# Shaping an antibody Fv against an HMA domain-containing protein

An acidic loop lying beside an exposed tryptophan poses a mixed chemical problem. Carboxylates are costly to strip of water, whereas an indole ring is readily buried, and a binder has to accommodate both within one footprint. That was the site an antibody Fv faced on this HMA domain-containing protein.

Target sequence: MKTILVFKTSVWGESQVRQLRPLLNQLVNKDGCWNFDLEDCDNILRVETQAVQAPSIASLLHSNGFHCEELH

Starting Fv: VH: EVQLVQSGAEVKKPGESLKISCKGSGYTFTDDMIGWVRQMPGKGLEWMGIINPGSSIARYSPSFQGQVTISADKSITTAYLQWSSLKASDTAMYYCARVTYEGRYYFDYWGQGTLVTVSS VL: DIVMTQTPLSSPVTLGQPASISCRSSQSLVSSNGDNKLSWLQQRPGQPPRLLIYKASNRLSGVPDRFSGSGAGTDFTLKISRVEAEDVGVYYCMQTKKRPLTFGGGTKVEIK

Modelled complex:
């Protein structure tokens, strides 16, 4: 069963999304999908996944220099 | 104490270029964003755009996209608003404001304003 | 774009009496975590704007408690319980839910 994870991020623009795309694809795309909503002022990352845990997403963003905070 | 100090008033003619500044102090400049707001004489407030000084990426209101350039130089903690060719309709007061990134995206400190007058 | 509509346009008030300003948005301002992304700004004559209220109801430190914000979703209210001479100016609501950020048209508060 897939869950939806939602994060507030410091990802600001499309060049940064492009930087993260191969990494997020590798982590998530096997059984899930992801997208950013940069019109939202919280720069929202949504992840739909069966197996990926929120700390893994947060660690990926943090290791690439971005803030990432799961929203509940 | 957080302060935003803007450059002084400008009197210009149509077609001239202009770059006005907003210097931040009293906080870590790259932790928060800087927004620019226009107030035409006797009118309300209009959001022009916002810049993340850490990434140097600016986002613009559609009404101002292509009309101005927003930039920042983090080494001197300064944001800029720039026109390549001023119009008489650019006559207005221009404010910069700090936009809290982590604190729910609100405009907590404002510069004193820069009056720009464009007339023949 | 989210359209912000303020009423009234002008609010003349007897000193010491309450004032109430309404702000309505064309879309919900509720963020993913449940916060209402609505701020109230004060602009005294000849001065830059000043933040009073954020997240619809949170008073910024140093703002007198006679100012209060309420509302949720699309309907918001700023109240001044007892208007003082220093409260003269124009009040704006502002949404920070979605870009482009948009302001209400302003409400002028003045002493009659």

All structures and binding changes here were computed from predicted interfaces; none was measured. Binder residues carry HC or LC for the heavy or light chain and are numbered sequentially along each chain, while unprefixed residues belong to the target. Each step was compared with the parent sequence, meaning the best design up to that point.

## 1. HC N52Y

The HC N52Y variant was predicted to perform like the parent sequence and was not kept. The asparagine had rested against target W12, and the tyrosine did the same. The larger ring found no additional partner, which may be why it added nothing.

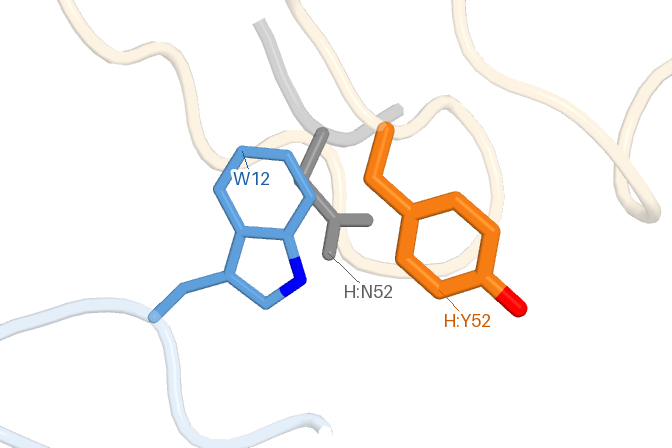
HC N52Y beside target W12, with the old side chain in gray, the new one in orange and the target in blue. The close-ups each come from a single predicted structure, whose polar contacts are dashed; the text follows the consensus of the predictions, so the two can differ.

## 2. LC K98R

Once LC K98R was made, the binder was predicted to grip more tightly, and the substitution was carried forward. The lysine had only grazed E39 and C41. Arginine formed a salt bridge with D37 and lay against E39, so its longer reach and broad guanidinium group probably let it engage a carboxylate that lysine had missed.

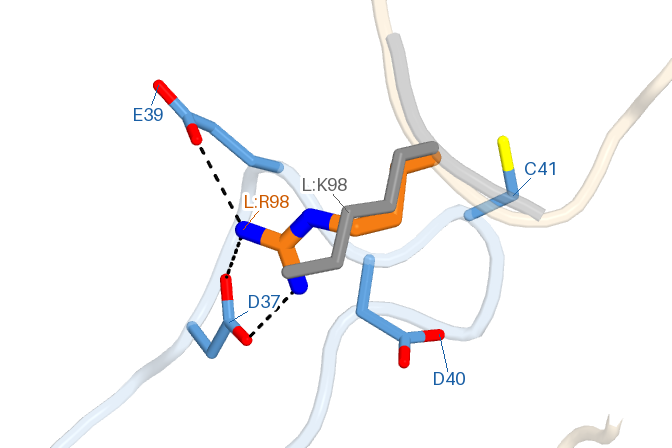
LC K98R with target D37, E39, D40 and C41.

## 3. LC R99Y

With LC R99Y introduced, the computed affinity held steady, and the parent sequence stood. The arginine had hydrogen-bonded to N43 and to the backbone of L38 and D40. Tyrosine gave up those bonds, but kept the main-chain hydrogen bond to E39 and sat against E39 and C41. Its packing may have offset the lost polar contacts.

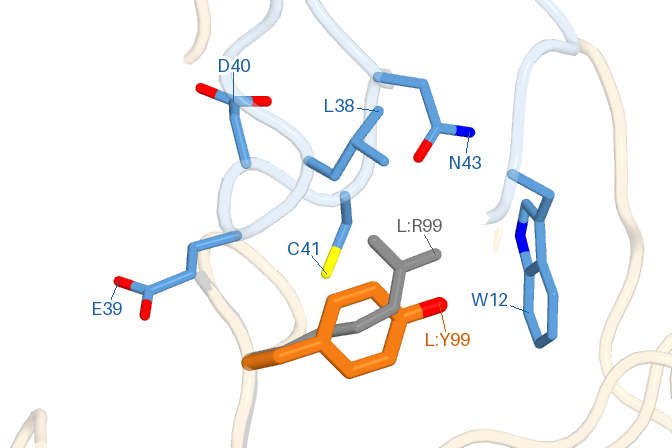
LC R99Y with target W12, L38 through C41, and N43.

## 4. HC Y105V

After HC Y105V, the predicted affinity was about the same, so the tyrosine stayed. Its ring had leaned on C41, whereas valine made no lasting contact with the target. Nearby, HC Y101 came against H67 and HC R104 gained a hydrogen bond to the C41 backbone, adjustments that may have compensated.

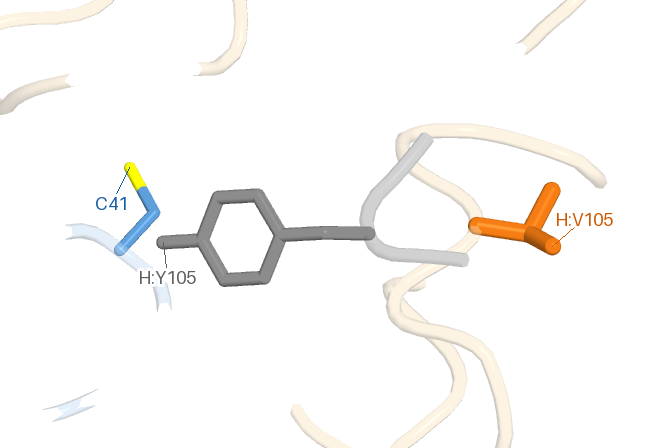
HC Y105V beside target C41.

## 5. LC K37R

As a result of LC K37R, the binder gained predicted affinity, and the variant became the parent sequence. Both side chains formed a salt bridge with D42, although arginine also came near the positive charge of K8. Guanidinium may pair with this carboxylate in a better geometry, and a new contact between LC R99 and E39 could also have helped.

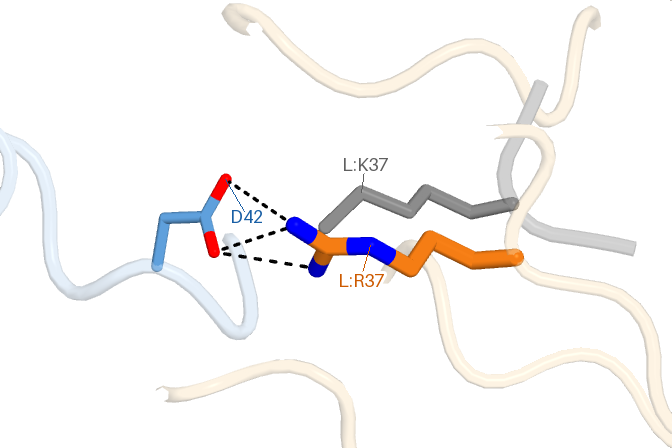
LC K37R beside target D42.

## 6. HC R59N

HC R59N performed like the parent sequence in the predictions and was set aside. The arginine had touched W12 and L38, hydrogen-bonded to the backbone of each and formed a salt bridge with E39. Asparagine retained only the packing and backbone bond at W12. The contacts did not explain why losing the rest cost so little.

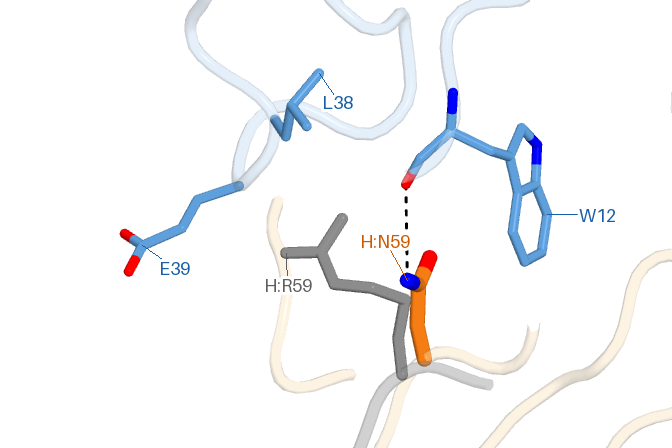
HC R59N with target W12, L38 and E39.

## 7. LC S31N

Once LC S31N was made, the modelled grip was about as tight as before, and serine was retained. A glancing contact with D42 became a hydrogen bond, while HC I57 settled against G13 and HC Y101 against S10. A surface hydrogen bond often just replaces one to water, which may account for the even result.

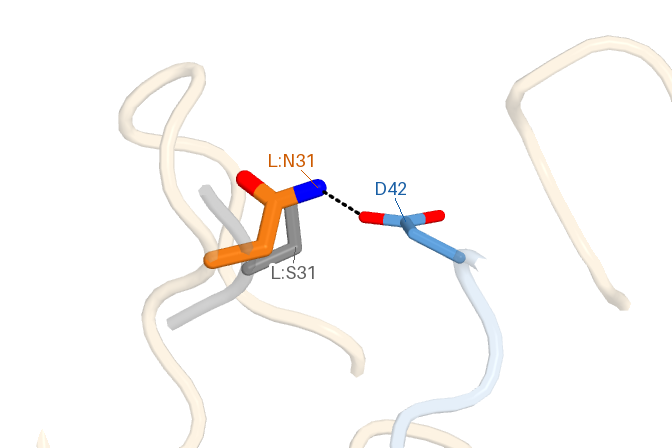
LC S31N beside target D42.

## 8. LC N33E

With LC N33E introduced, the predicted affinity rose, and the substitution was kept. The asparagine had had no stable partner. Glutamate formed a salt bridge with K8 and lay against L71, while HC Y101 gained packing and a backbone hydrogen bond at S10. The new carboxylate sat close to D42, but pairing with the lysine at the edge of this acidic surface apparently outweighed the repulsion.

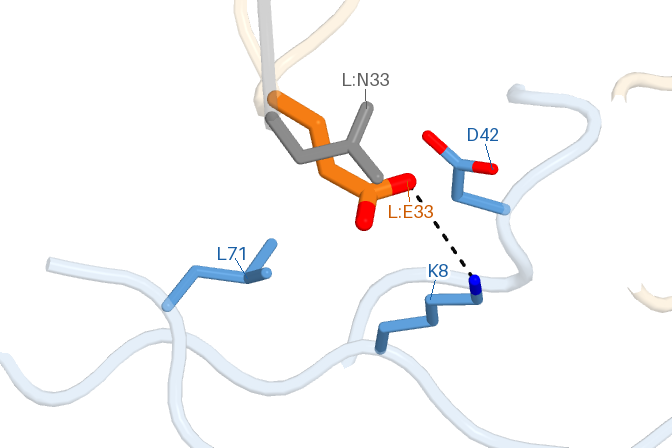
LC N33E with target K8, D42 and L71.

## 9. HC M33P + LC S32L

After HC M33P + LC S32L, the computed affinity was higher, and both entered the parent sequence. Proline stayed against W12, as methionine had. The serine had merely skimmed D40, D42, I44 and L71, whereas leucine nestled against the hydrophobic I44 and L71. Meanwhile, HC Y101 lost its hold on S10, and LC R99 its contact with W12. Covering the nonpolar patch was a plausible source of the gain, but neither substitution was tested alone.

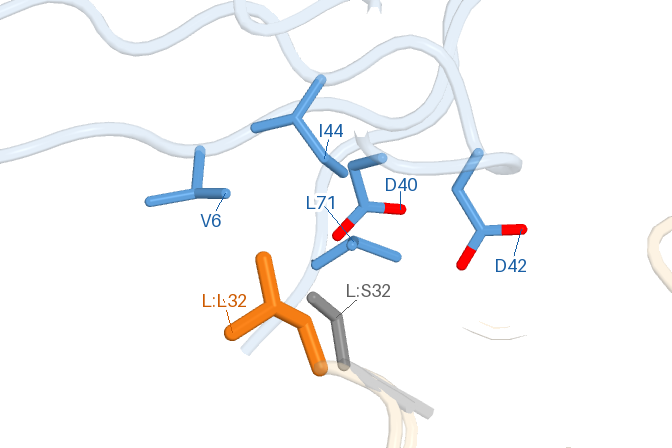
LC S32L with target V6, D40, D42, I44 and L71.

## 10. LC R99Y

When LC R99Y was made in this newer background, predicted affinity was neither gained nor lost, and arginine remained. As in step 3, the side-chain hydrogen bonds to L38, D40 and N43 gave way to a ring lying on E39 and C41. The main-chain bond to E39 again survived, suggesting that either residue could support the same loop arrangement.

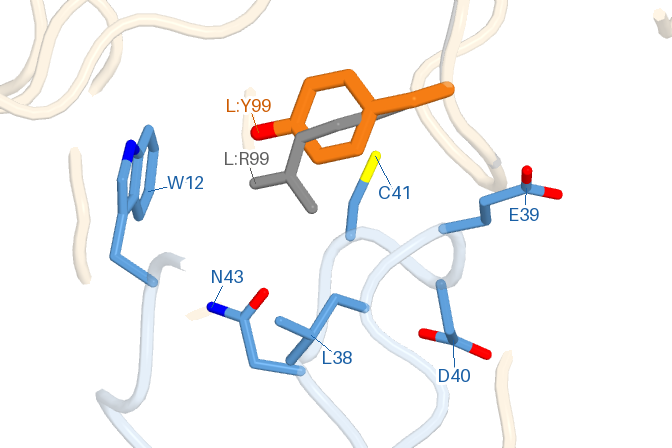
LC R99Y alongside target W12, L38 through C41, and N43.

## 11. LC R37L

LC R37L was predicted to underperform the parent sequence by a wide margin and was rejected. The salt bridge with D42 disappeared, and leucine found nothing to hold in its place. Taken with step 5, this pointed to a need for positive charge opposite D42, best supplied by arginine. Removing it may also have left the repulsion between LC E33 and D42 unbalanced.

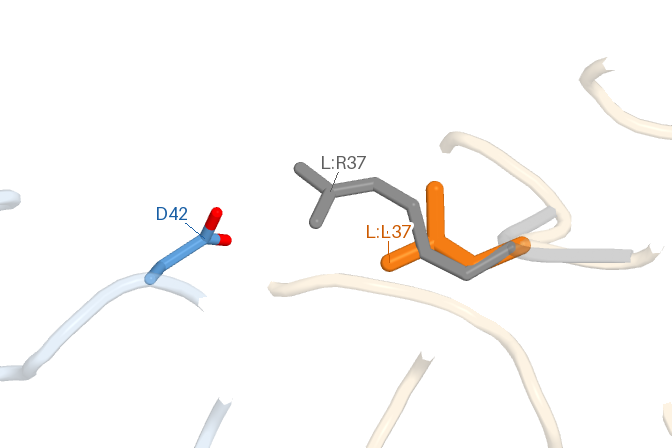
LC R37L beside target D42.

## 12. HC E102H

Once HC E102H was made, the binder was expected to hold on about as tightly as the parent sequence, which was left unchanged. The glutamate had no persistent target contact in this background, and histidine only brushed K8 and H67. Neither side chain seemed engaged enough for the change in charge to matter.

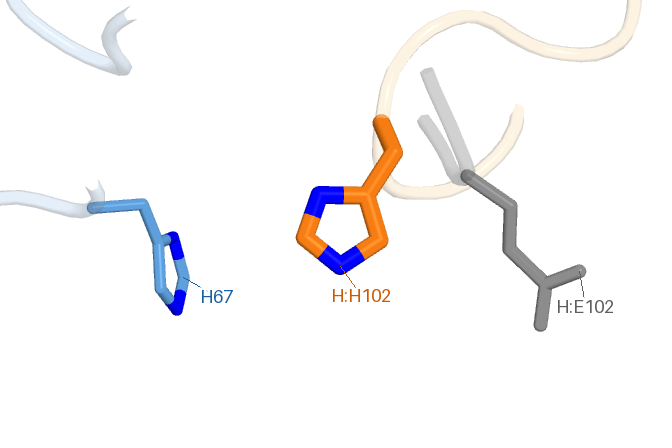
HC E102H beside target H67.

## 13. HC P33W + LC R98F

With HC P33W + LC R98F introduced, the predicted affinity fell sharply, and the pair was discarded. Tryptophan preserved the proline's contact with W12. LC R98, however, had by now been bridging to both D37 and E39, and phenylalanine made only faint contact with E39 and C41. HC I57 also lost a backbone hydrogen bond to W12, while HC Y105 came against D42. The missing salt bridges were a likely cause, in line with step 2, but the bulky tryptophan may have shared the blame.

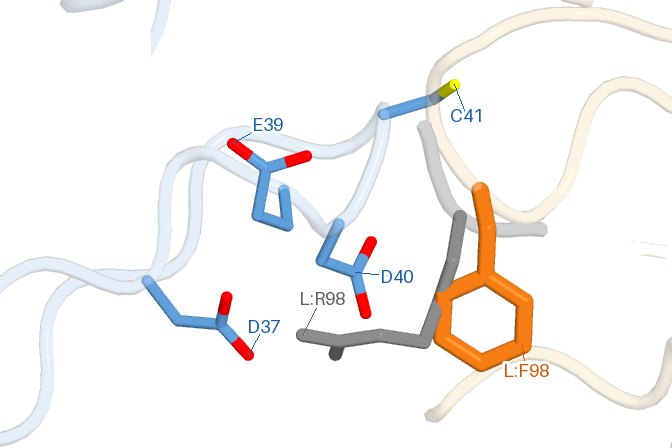
LC R98F with target D37, E39, D40 and C41.

## 14. LC T96N + LC K97R + LC R99Y

After LC T96N + LC K97R + LC R99Y, the modelled affinity was higher, and all three were carried forward. LC N96 scarcely reached C41, like the threonine before it. LC R97 kept the lysine's salt bridge with D40 and its main-chain bond with C41, and LC Y99 made its familiar trade of hydrogen bonds for packing. Elsewhere, HC R59 gained a hydrogen bond to N43 and HC E102 a backbone bond to K8, while LC L32 drew away from L71.

Since LC R99Y alone had twice been neutral, the gain presumably involved the other substitutions or the combination. Arginine may suit D40 better than lysine does, but no variant isolated that effect.

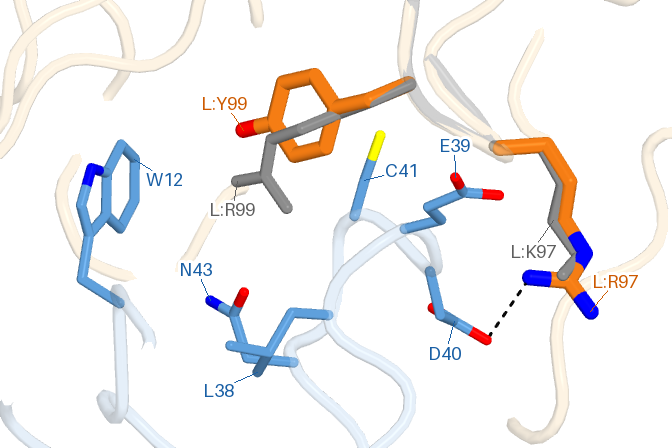
LC K97R and LC R99Y with target W12, L38 through C41, and N43.

## 15. HC I57K

As a result of HC I57K, predicted affinity was lost, and isoleucine stayed. It had fitted against W12, G13 and Q16, whereas lysine only skirted W12, S15 and Q16. These residues are uncharged, so lysine probably sacrificed a snug nonpolar fit without earning a salt bridge in return.

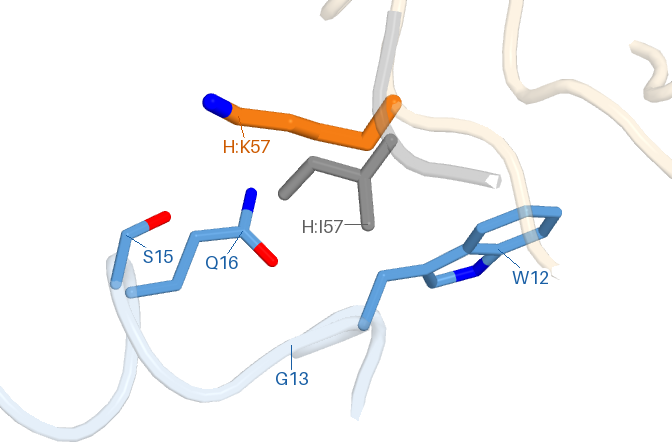
HC I57K with target W12, G13, S15 and Q16.

## 16. HC I50W + HC I57Y + HC R59K

The HC I50W + HC I57Y + HC R59K variant was predicted to underperform the parent sequence and was dropped. All the new side chains still met W12, but the tyrosine lost Q16, and the lysine, though it kept the backbone bonds, lost the packing against L38 and the bond to N43. HC E102 also lost its backbone bond to K8, while LC Y99 gained contact with D40. Larger rings may have fitted poorly around W12, although no single substitution could be held responsible.

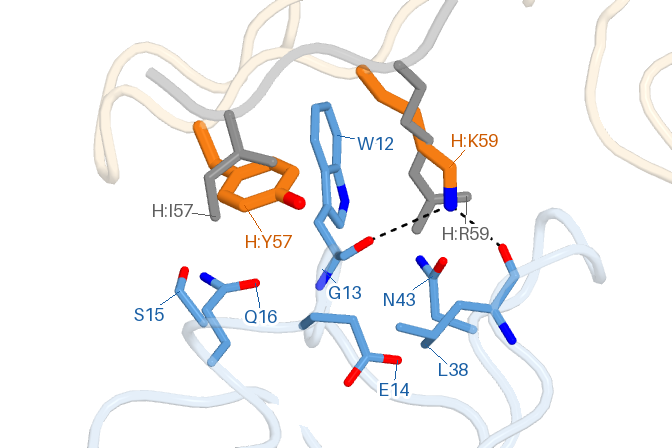
HC I57Y and HC R59K with target W12 through Q16, L38 and N43.

## 17. HC N52L

Once HC N52L was made, the predicted grip was about as tight as that of the parent sequence, and asparagine was retained. Leucine lay against W12 just as asparagine and tyrosine had. The position appeared to accept polar, aromatic and aliphatic side chains alike.

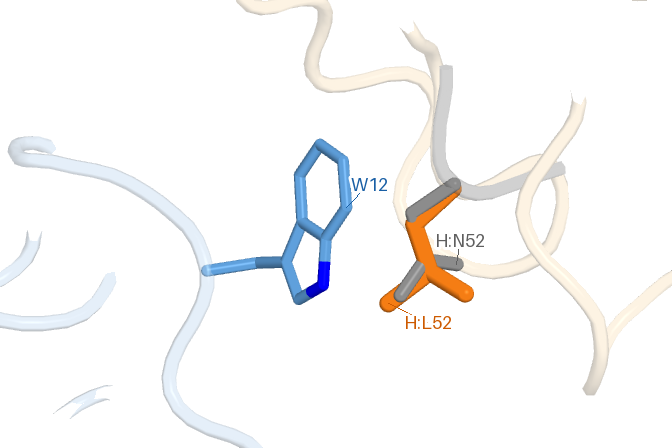
HC N52L beside target W12.

## The final design

The best design was the one from step 14. It differed from the start by HC M33P and LC S32L + N33E + K37R + T96N + K97R + K98R + R99Y. It was predicted to bind far better than the starting Fv, and its interface was modelled with confidence.

Final Fv: VH: EVQLVQSGAEVKKPGESLKISCKGSGYTFTDDPIGWVRQMPGKGLEWMGIINPGSSIARYSPSFQGQVTISADKSITTAYLQWSSLKASDTAMYYCARVTYEGRYYFDYWGQGTLVTVSS VL: DIVMTQTPLSSPVTLGQPASISCRSSQSLVSLEGDNRLSWLQQRPGQPPRLLIYKASNRLSGVPDRFSGSGAGTDFTLKISRVEAEDVGVYYCMQNRRYPLTFGGGTKVEIK

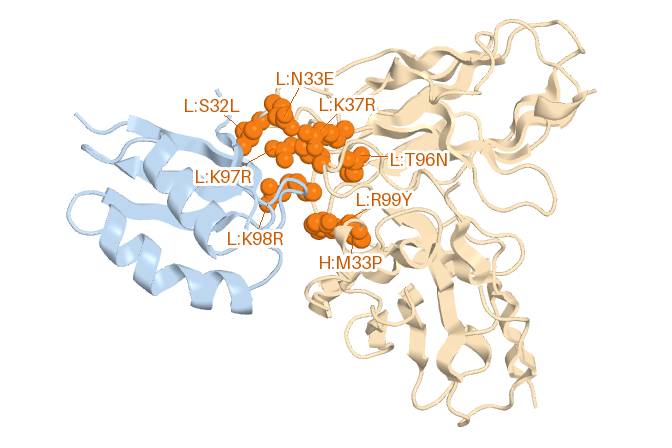
The final complex, with the target in pale blue, the binder in pale orange and side chains that differ from the start as orange spheres.

## What this target wants from a binder

Along the acidic loop, the predictions favored light-chain arginines: LC R37 opposite D42, LC R98 opposite D37 and E39, and, less certainly, LC R97 opposite D40. Main-chain hydrogen bonds from LC 97 and LC 99 also held this loop, and LC 99 accepted arginine or tyrosine. At the loop's edge, the predictions favored glutamate at LC 33 to meet K8. Leucine at LC 32, against I44, was favored in combination with proline at HC 33.

Around W12, the preferred surface was largely aliphatic, built from HC P33, HC I50 and HC I57, with HC R59 bonding to the target backbone. The single substitutions tried at HC 52, HC 59, HC 102, HC 105 and LC 31 made little difference.

The predictions argued against replacing the charge at LC 37 with a hydrophobic side chain, and probably that at LC 98 too. They also disfavored lysine at HC 57 and the combinations that placed bulky aromatics at HC 33, HC 50 or HC 57. Overall, they favored matching each patch locally, with arginine where a carboxylate was within reach and moderately sized nonpolar side chains around the tryptophan.